# Side-chain chemistry at an antibody interface with ribosomal protein uL30

The site on large ribosomal subunit protein uL30 posed a problem of mixed chemistry. Its helices, strands and loops placed acidic and basic side chains among aromatic rings, so an antibody Fv had to cover nonpolar surface while accommodating charges of both signs.

Target sequence: MWAVIRLRGNVNVRKEIKDTLEMLHLKRKFSCVLLPENDSYKGMLRKVKDYVTWGEVNEDILKKLFEKRGRIGRKRLSDNLDLIGVKSVDEVIKRFQNGEKLKDIGLRPFFGLTPPSKGFKKSIIRHYPKGELGYRGEKINELLERMI

Starting Fv: VH: QVQLTESGPGLVAPSQSLSITCTVSGFSSTLANDHWVRQPPGKGLEWLVVIYSGGGTEYNSALKSRLSISKDNSKSQVFLKMNSLQTDDTAMYYCARISYDFYWGQGTTLTVSS VL: DIELTQSPATLSVTPGDSVSLSCRASQSEDGPYHWYQQKSHESPRLLIKYTSELMSGIPSRFSGSGSGTDFTLSINSVETEDFGMYFCQQYFMSVWTFGGGTKLEIK

Computed backbone of the complex, before any changes:
């Protein structure tokens, strides 16, 4: 499962790239989405690679993301489990991992993150490992830890 | 403790097909990516294929026409199939699981001989 | 596709020598670079991830460096347990490429 974080804003973004970011629910800077690994999303990520960073999310970070940043409308998932009839955040994660879409579970299809604690370590206009953009493998989990 | 154990036929005749199973025990993660790597005797490592946690796949381009990978999450098993075996397919075959940590199996030997 | 060329193919040294193993990429690619050790009849062992991050339990005499297309594994004062094969690896979206390996052997 890829976690994808938008790192660059909307200034002078080509229409095709902007449309692809919107289809991914990456409308705002520091939005995060979770994508299954397939050829369609692979192609979309290549198209938007100059605006996002992504990698393979682990279970610990996935749990933190849902617990701290999961939303039902404007409300926190972890404080409002009754609104979607679930007993725990883990139940939501299991349904999502089984292929159910976040919107069909009752959640926002994206997560709003904060800027990373201590800032970015590298350029936000160059690709990993020289910069922050593009595919970073399991290092996505270290970045997410600082942004959740 | 995560352990990966490969099991396969050991010896196969040329032109036949290989089927190898990787069984993962100790810890199950639905977010792990699973790989196959082979090593001919006295030679280097050759990456063959990955299956992602979501079921997508990528293949070594030189071998893509002969390879397939699948998995059964309920049994914690990953399967490699290779068609049209030749003697130069003789190698140690490893499975590897990548999540947060990197796990390798001990390997299983395939010999392709008449 | 990226190709990784490791040099030398074989490196013969005396215990106590310091050595450097080279890994050169055919092009500058996004994605991490790792180093593996493989002793005779064993599975590969991850030594260094992300160019320079030493794995837990790996002796501090091992170090990694590099950028662009040129990467180096250094072993300060080789010990008898260090003899074996060394592979570099690059990966991008879980597609792996290995170098051909360097055999470190006793002189």

All structures and binding effects described here came from computation, and none was measured. Residues were numbered sequentially along each chain, not by an antibody numbering scheme. Each variant was built on, and compared with, the best design so far, called the reference.

## CDR-H2 and CDR-L3

The first variant combined heavy-chain E58->K with light-chain F92->W. E58 had formed a salt bridge with target K42 while lying near target D39, and F92 had rested against target Y135. The pair was predicted to be very harmful. No reliable bound arrangement emerged. A lysine facing K42 or an oversized ring could have been responsible, but the two were not separated.

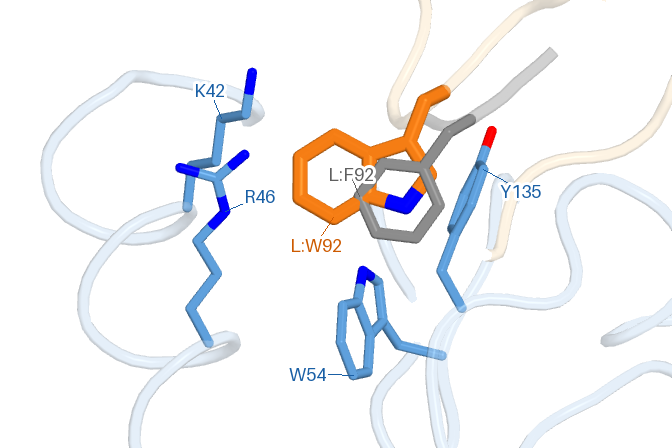
Light-chain F92->W is shown with target K42, R46, W54 and Y135, with the old side chain in gray, the new one in orange and target residues in blue. The close-ups each come from a single predicted structure, whose polar contacts are dashed; only those that persist from model to model count as bonds in the text.

Heavy-chain G54->Q replaced a glycine that only grazed target E37. This substitution was predicted to be helpful and entered the reference. The glutamine lay against target M1 and P36, probably covering surface that glycine could not reach.

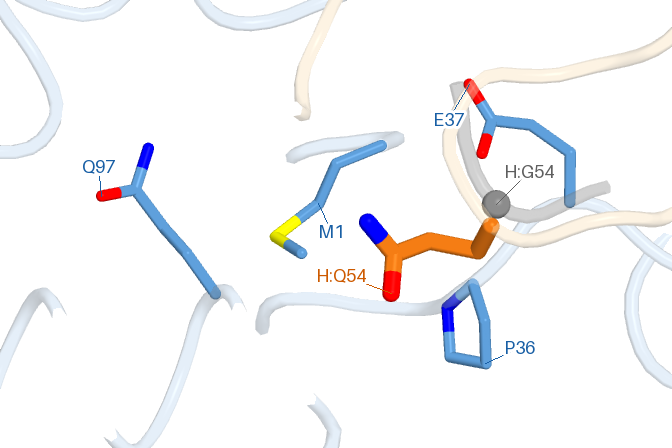
Heavy-chain G54->Q is shown with target M1, P36, E37 and Q97.

Heavy-chain Y52->R and light-chain F92->R exchanged rings that had contacted target E37 and Y135, respectively. The predicted effect was severely harmful, and the complex could not be modelled with confidence. Flexible cations may have been poor replacements for flat packing surfaces, although neither substitution could be blamed individually.

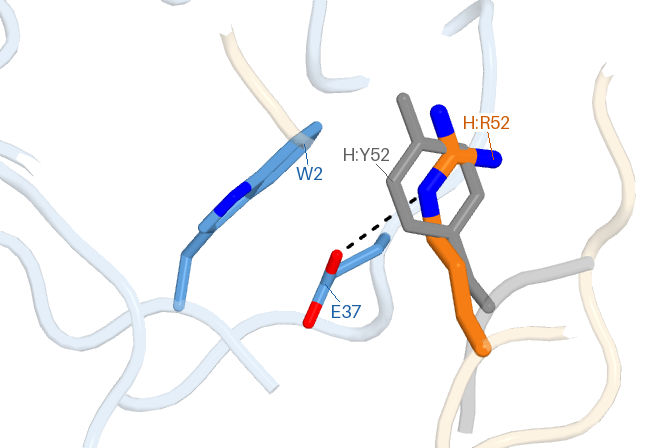
Heavy-chain Y52->R is shown with target W2 and E37.

Heavy-chain G56->D put an acid where glycine had made only marginal contact with target E37. It was predicted to be harmful. The aspartate met target N38 and heavy-chain N33 gained a hydrogen bond to E37, but heavy-chain Q54 left target M1. Adding negative charge beside an acidic stretch may have carried a cost.

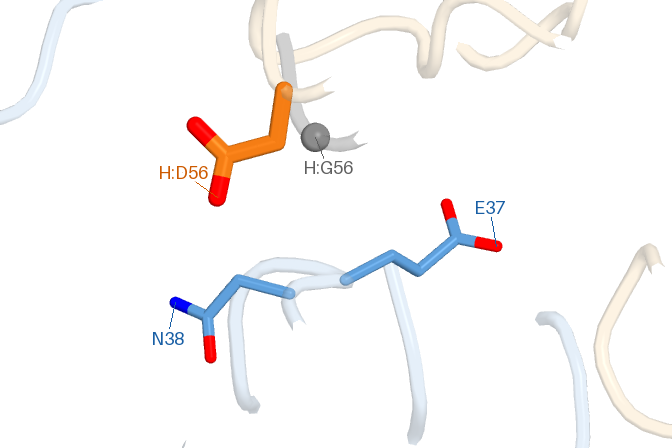
Heavy-chain G56->D is shown with target E37 and N38.

## CDR-H1 and the target helices

Heavy-chain T30->Y removed a threonine that hydrogen-bonded to target Q97. The substitution was predicted to be harmless but offered no advantage, so it was not kept. The tyrosine spread across target E59, L62, I93 and Q97, and its backbone hydrogen-bonded to E59. The wider packing may simply have offset the lost bond.

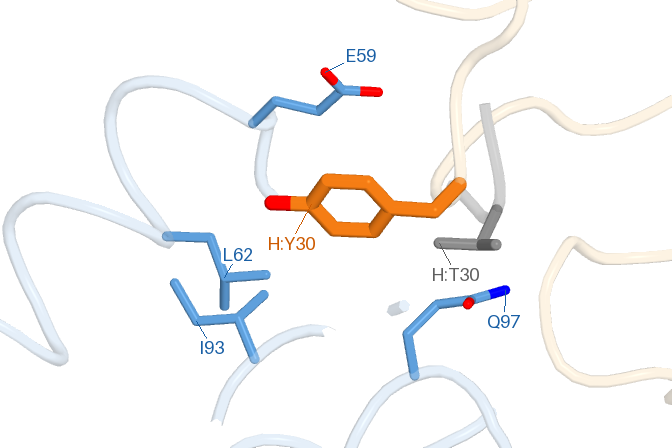
Heavy-chain T30->Y is shown with target E59, L62, I93 and Q97.

## CDR-H3 and the light-chain loops

Heavy-chain Y100->F was paired with light-chain Y50->G. Y100 had scarcely reached target E138, whereas Y50 had hydrogen-bonded to its backbone and leaned on both E138 and target K139. Together they were predicted to be strongly harmful. F100 touched target N58, G50 held no stable contact, and the Fv shifted. Heavy-chain N33 gained a bond to target E37, while heavy-chain Q54 and light-chain D30 lost target M1 and H127, respectively. Removal of the Y50 ring was a plausible cause, though it was not tested alone.

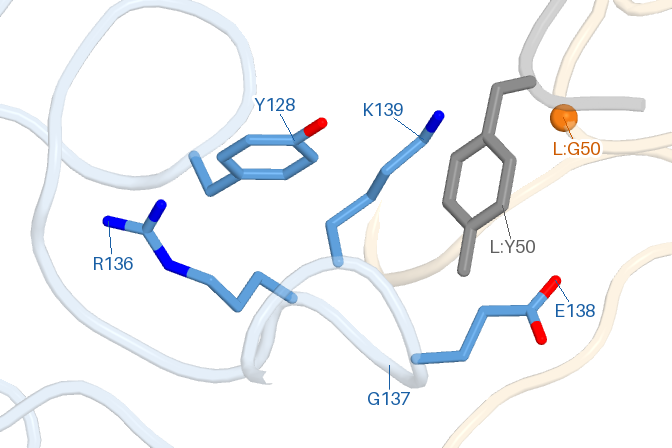
Light-chain Y50->G is shown with target Y128, R136, G137, E138 and K139.

Light-chain S94->R replaced a serine hydrogen-bonded to target E56. This substitution alone was predicted to be very harmful, leaving no dependable binding geometry. Although the nearby acid might have suited a cation, arginine was probably too long for the space.

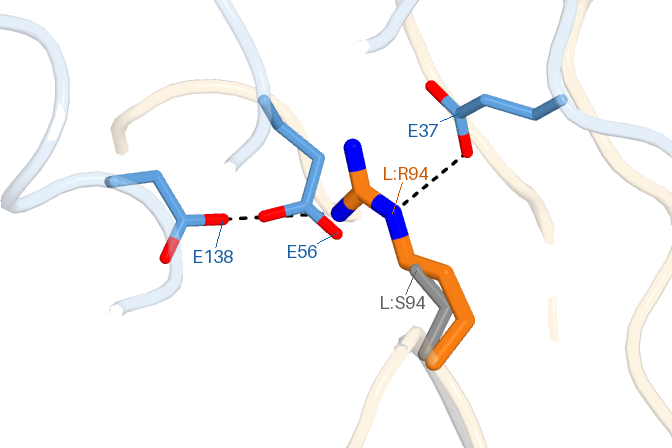
Light-chain S94->R is shown with target E37, E56 and E138.

Another variant joined heavy-chain Q54->V, at the contact with target M1 and P36, to light-chain Y50->H, at the contact with target E138 and K139. The combination was predicted to be harmless, and the reference stayed unchanged. V54 retained P36, while H50 hydrogen-bonded to target Y128 and E138 and lay against Y128 and K139. A polar ring apparently could stand in for tyrosine, though opposing effects of the two substitutions remained possible.

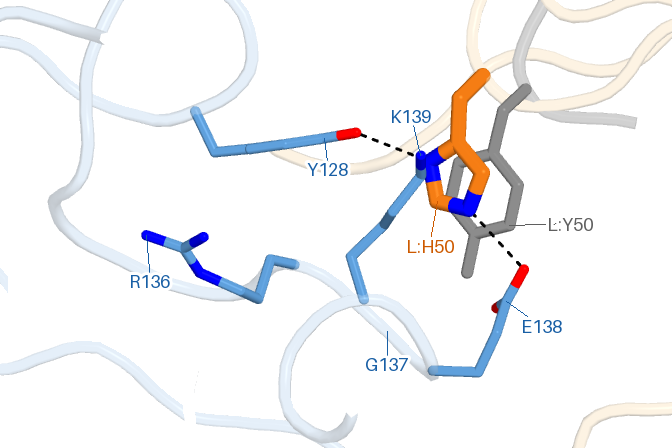
Light-chain Y50->H is shown with target Y128, R136, G137, E138 and K139.

Light-chain V95->N altered a residue that just brushed target K42. Predicted to be harmless but no better, it was not adopted. The asparagine hydrogen-bonded to K42, a gain perhaps cancelled by the cost of removing water from both groups.

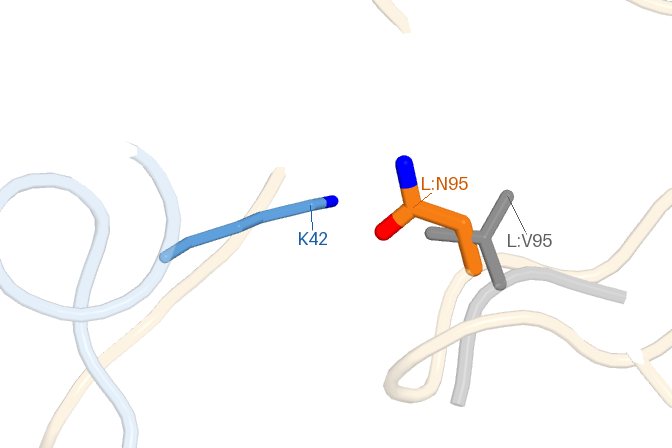
Light-chain V95->N is shown with target K42.

Heavy-chain Y100->K revisited the tyrosine that had little contact with target E138. The change was predicted to be helpful and was carried forward alongside Q54. The lysine formed a salt bridge with target D60, suggesting that a long cation made use of an acid that the ring had left unpaired.

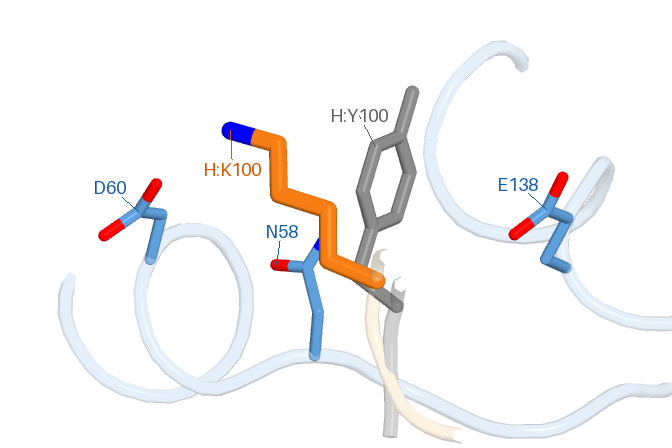
Heavy-chain Y100->K is shown with target N58, D60 and E138.

## Contacts around target E37 and E138

Heavy-chain S29->N and Y52->K were introduced together. S29 had lightly touched target E59, and Y52 had rested on target W2 and E37. This variant was predicted to be markedly harmful. N29 packed against E59, and K52 formed a salt bridge with E37 but did not contact W2. Light-chain S94 switched from target E56 to E37, light-chain P32 lost target Y135, and light-chain E53 approached the like-charged target E142. As with arginine, a cation may not have replaced the ring at heavy-chain position 52, but both tests included another substitution.

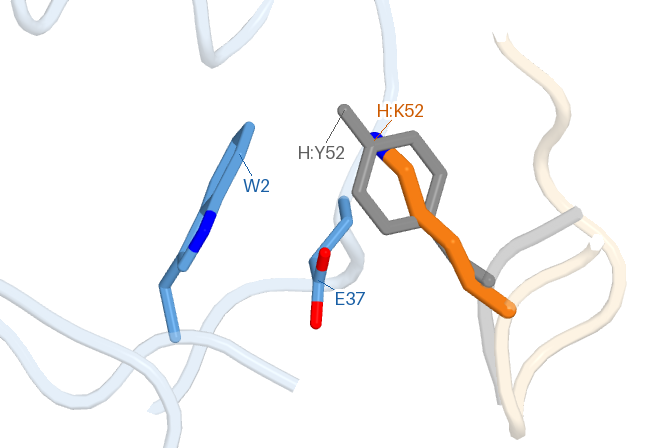
Heavy-chain Y52->K is shown with target W2 and E37.

Light-chain Y50->W and S94->R changed the tyrosine on target E138 and K139 and the serine bonded to target E56. The prediction was that they were highly harmful. W50 contacted target Y128, P129, R136 and K139 and hydrogen-bonded to E138, while R94 reached target W2 and paired with target D39. Light-chain F92 gained target W54, but light-chain K49 neared the like-charged K139, light-chain P32 lost target Y135, and the bridge from heavy-chain K100 to target D60 broke. Since R94 had been damaging alone, its bulk may have disturbed the fit again, and the effect of W50 stayed unresolved.

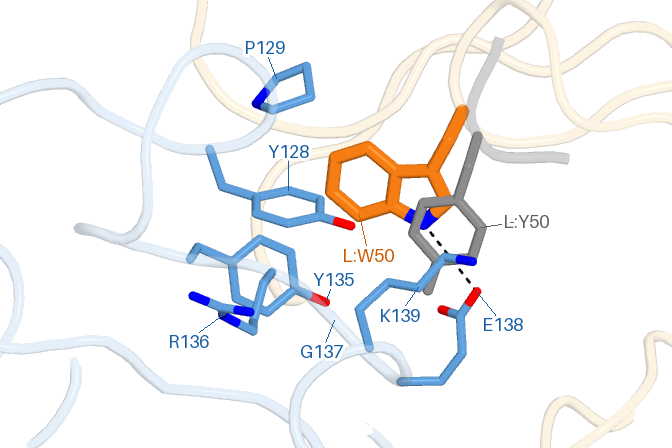
Light-chain Y50->W is shown with target Y128, P129, Y135, R136, G137, E138 and K139.

Heavy-chain G56->D, at the glycine skimming target E37, was repeated on the reference containing K100. It was again predicted to be harmful. D56 touched target N38 and sat near target D39, suggesting charge repulsion. Heavy-chain N33 bonded to E37, but heavy-chain L31 and Q54 lost target V57 and M1, respectively.

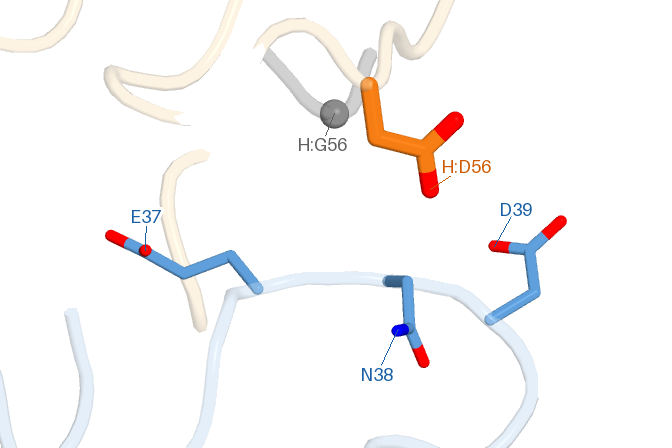
Heavy-chain G56->D is shown with target E37, N38 and D39.

Heavy-chain N33->R was then combined with heavy-chain G56->D. N33 had been in faint contact with target E37 and E56, and G56 with E37. The pair was predicted to be helpful and became the reference. R33 lay along E56 and formed a salt bridge with target E138. D56 remained by target N38 and D39, now hydrogen-bonding to the D39 backbone. Heavy-chain S53 gained a bond to E37, and heavy-chain L31 took up target M1 as Q54 released it. Because D56 alone had been harmful on the same reference, the arginine, probably through its charge pairing, accounted for the reversal. Whether D56 contributed in its presence was unknown, since R33 was not tested alone.

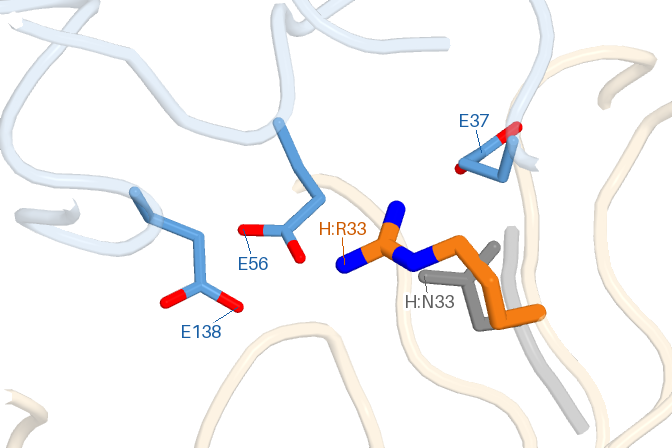
Heavy-chain N33->R is shown with target E37, E56 and E138.

## The whole interface

The best design carried heavy-chain N33->R, G54->Q, G56->D and Y100->K, with an unchanged light chain. Its predicted binding was far better than that of the starting Fv, and its interface was modelled with confidence.

Final Fv: VH: QVQLTESGPGLVAPSQSLSITCTVSGFSSTLARDHWVRQPPGKGLEWLVVIYSQGDTEYNSALKSRLSISKDNSKSQVFLKMNSLQTDDTAMYYCARISKDFYWGQGTTLTVSS VL: DIELTQSPATLSVTPGDSVSLSCRASQSEDGPYHWYQQKSHESPRLLIKYTSELMSGIPSRFSGSGSGTDFTLSINSVETEDFGMYFCQQYFMSVWTFGGGTKLEIK

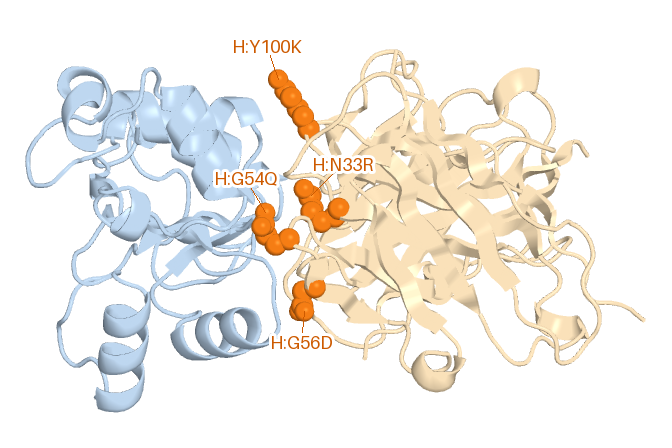
The final complex is shown with the target in pale blue, the binder in pale orange and side chains that differ from the start as orange spheres.

The predictions favored long cations where weakly engaged positions could reach target acids: heavy-chain K100 for D60 and R33 for E138. At heavy-chain position 54, they favored a side chain able to pack on target P36. They were also consistent with keeping heavy-chain Y52 on target E37, heavy-chain E58 opposite target K42, and a polar ring at light-chain position 50 beside target E138 and K139. Light-chain Y91, F92 and M93 covered target Y135, although their individual contributions were not isolated.

The predictions disfavored arginine in place of the small light-chain S94, aspartate at heavy-chain position 56 without R33, and variants that traded interface rings for cations or glycine. Extra contacts alone brought no predicted benefit at heavy-chain position 30 or light-chain position 95, and new salt bridges were favored only when the existing fit was largely preserved.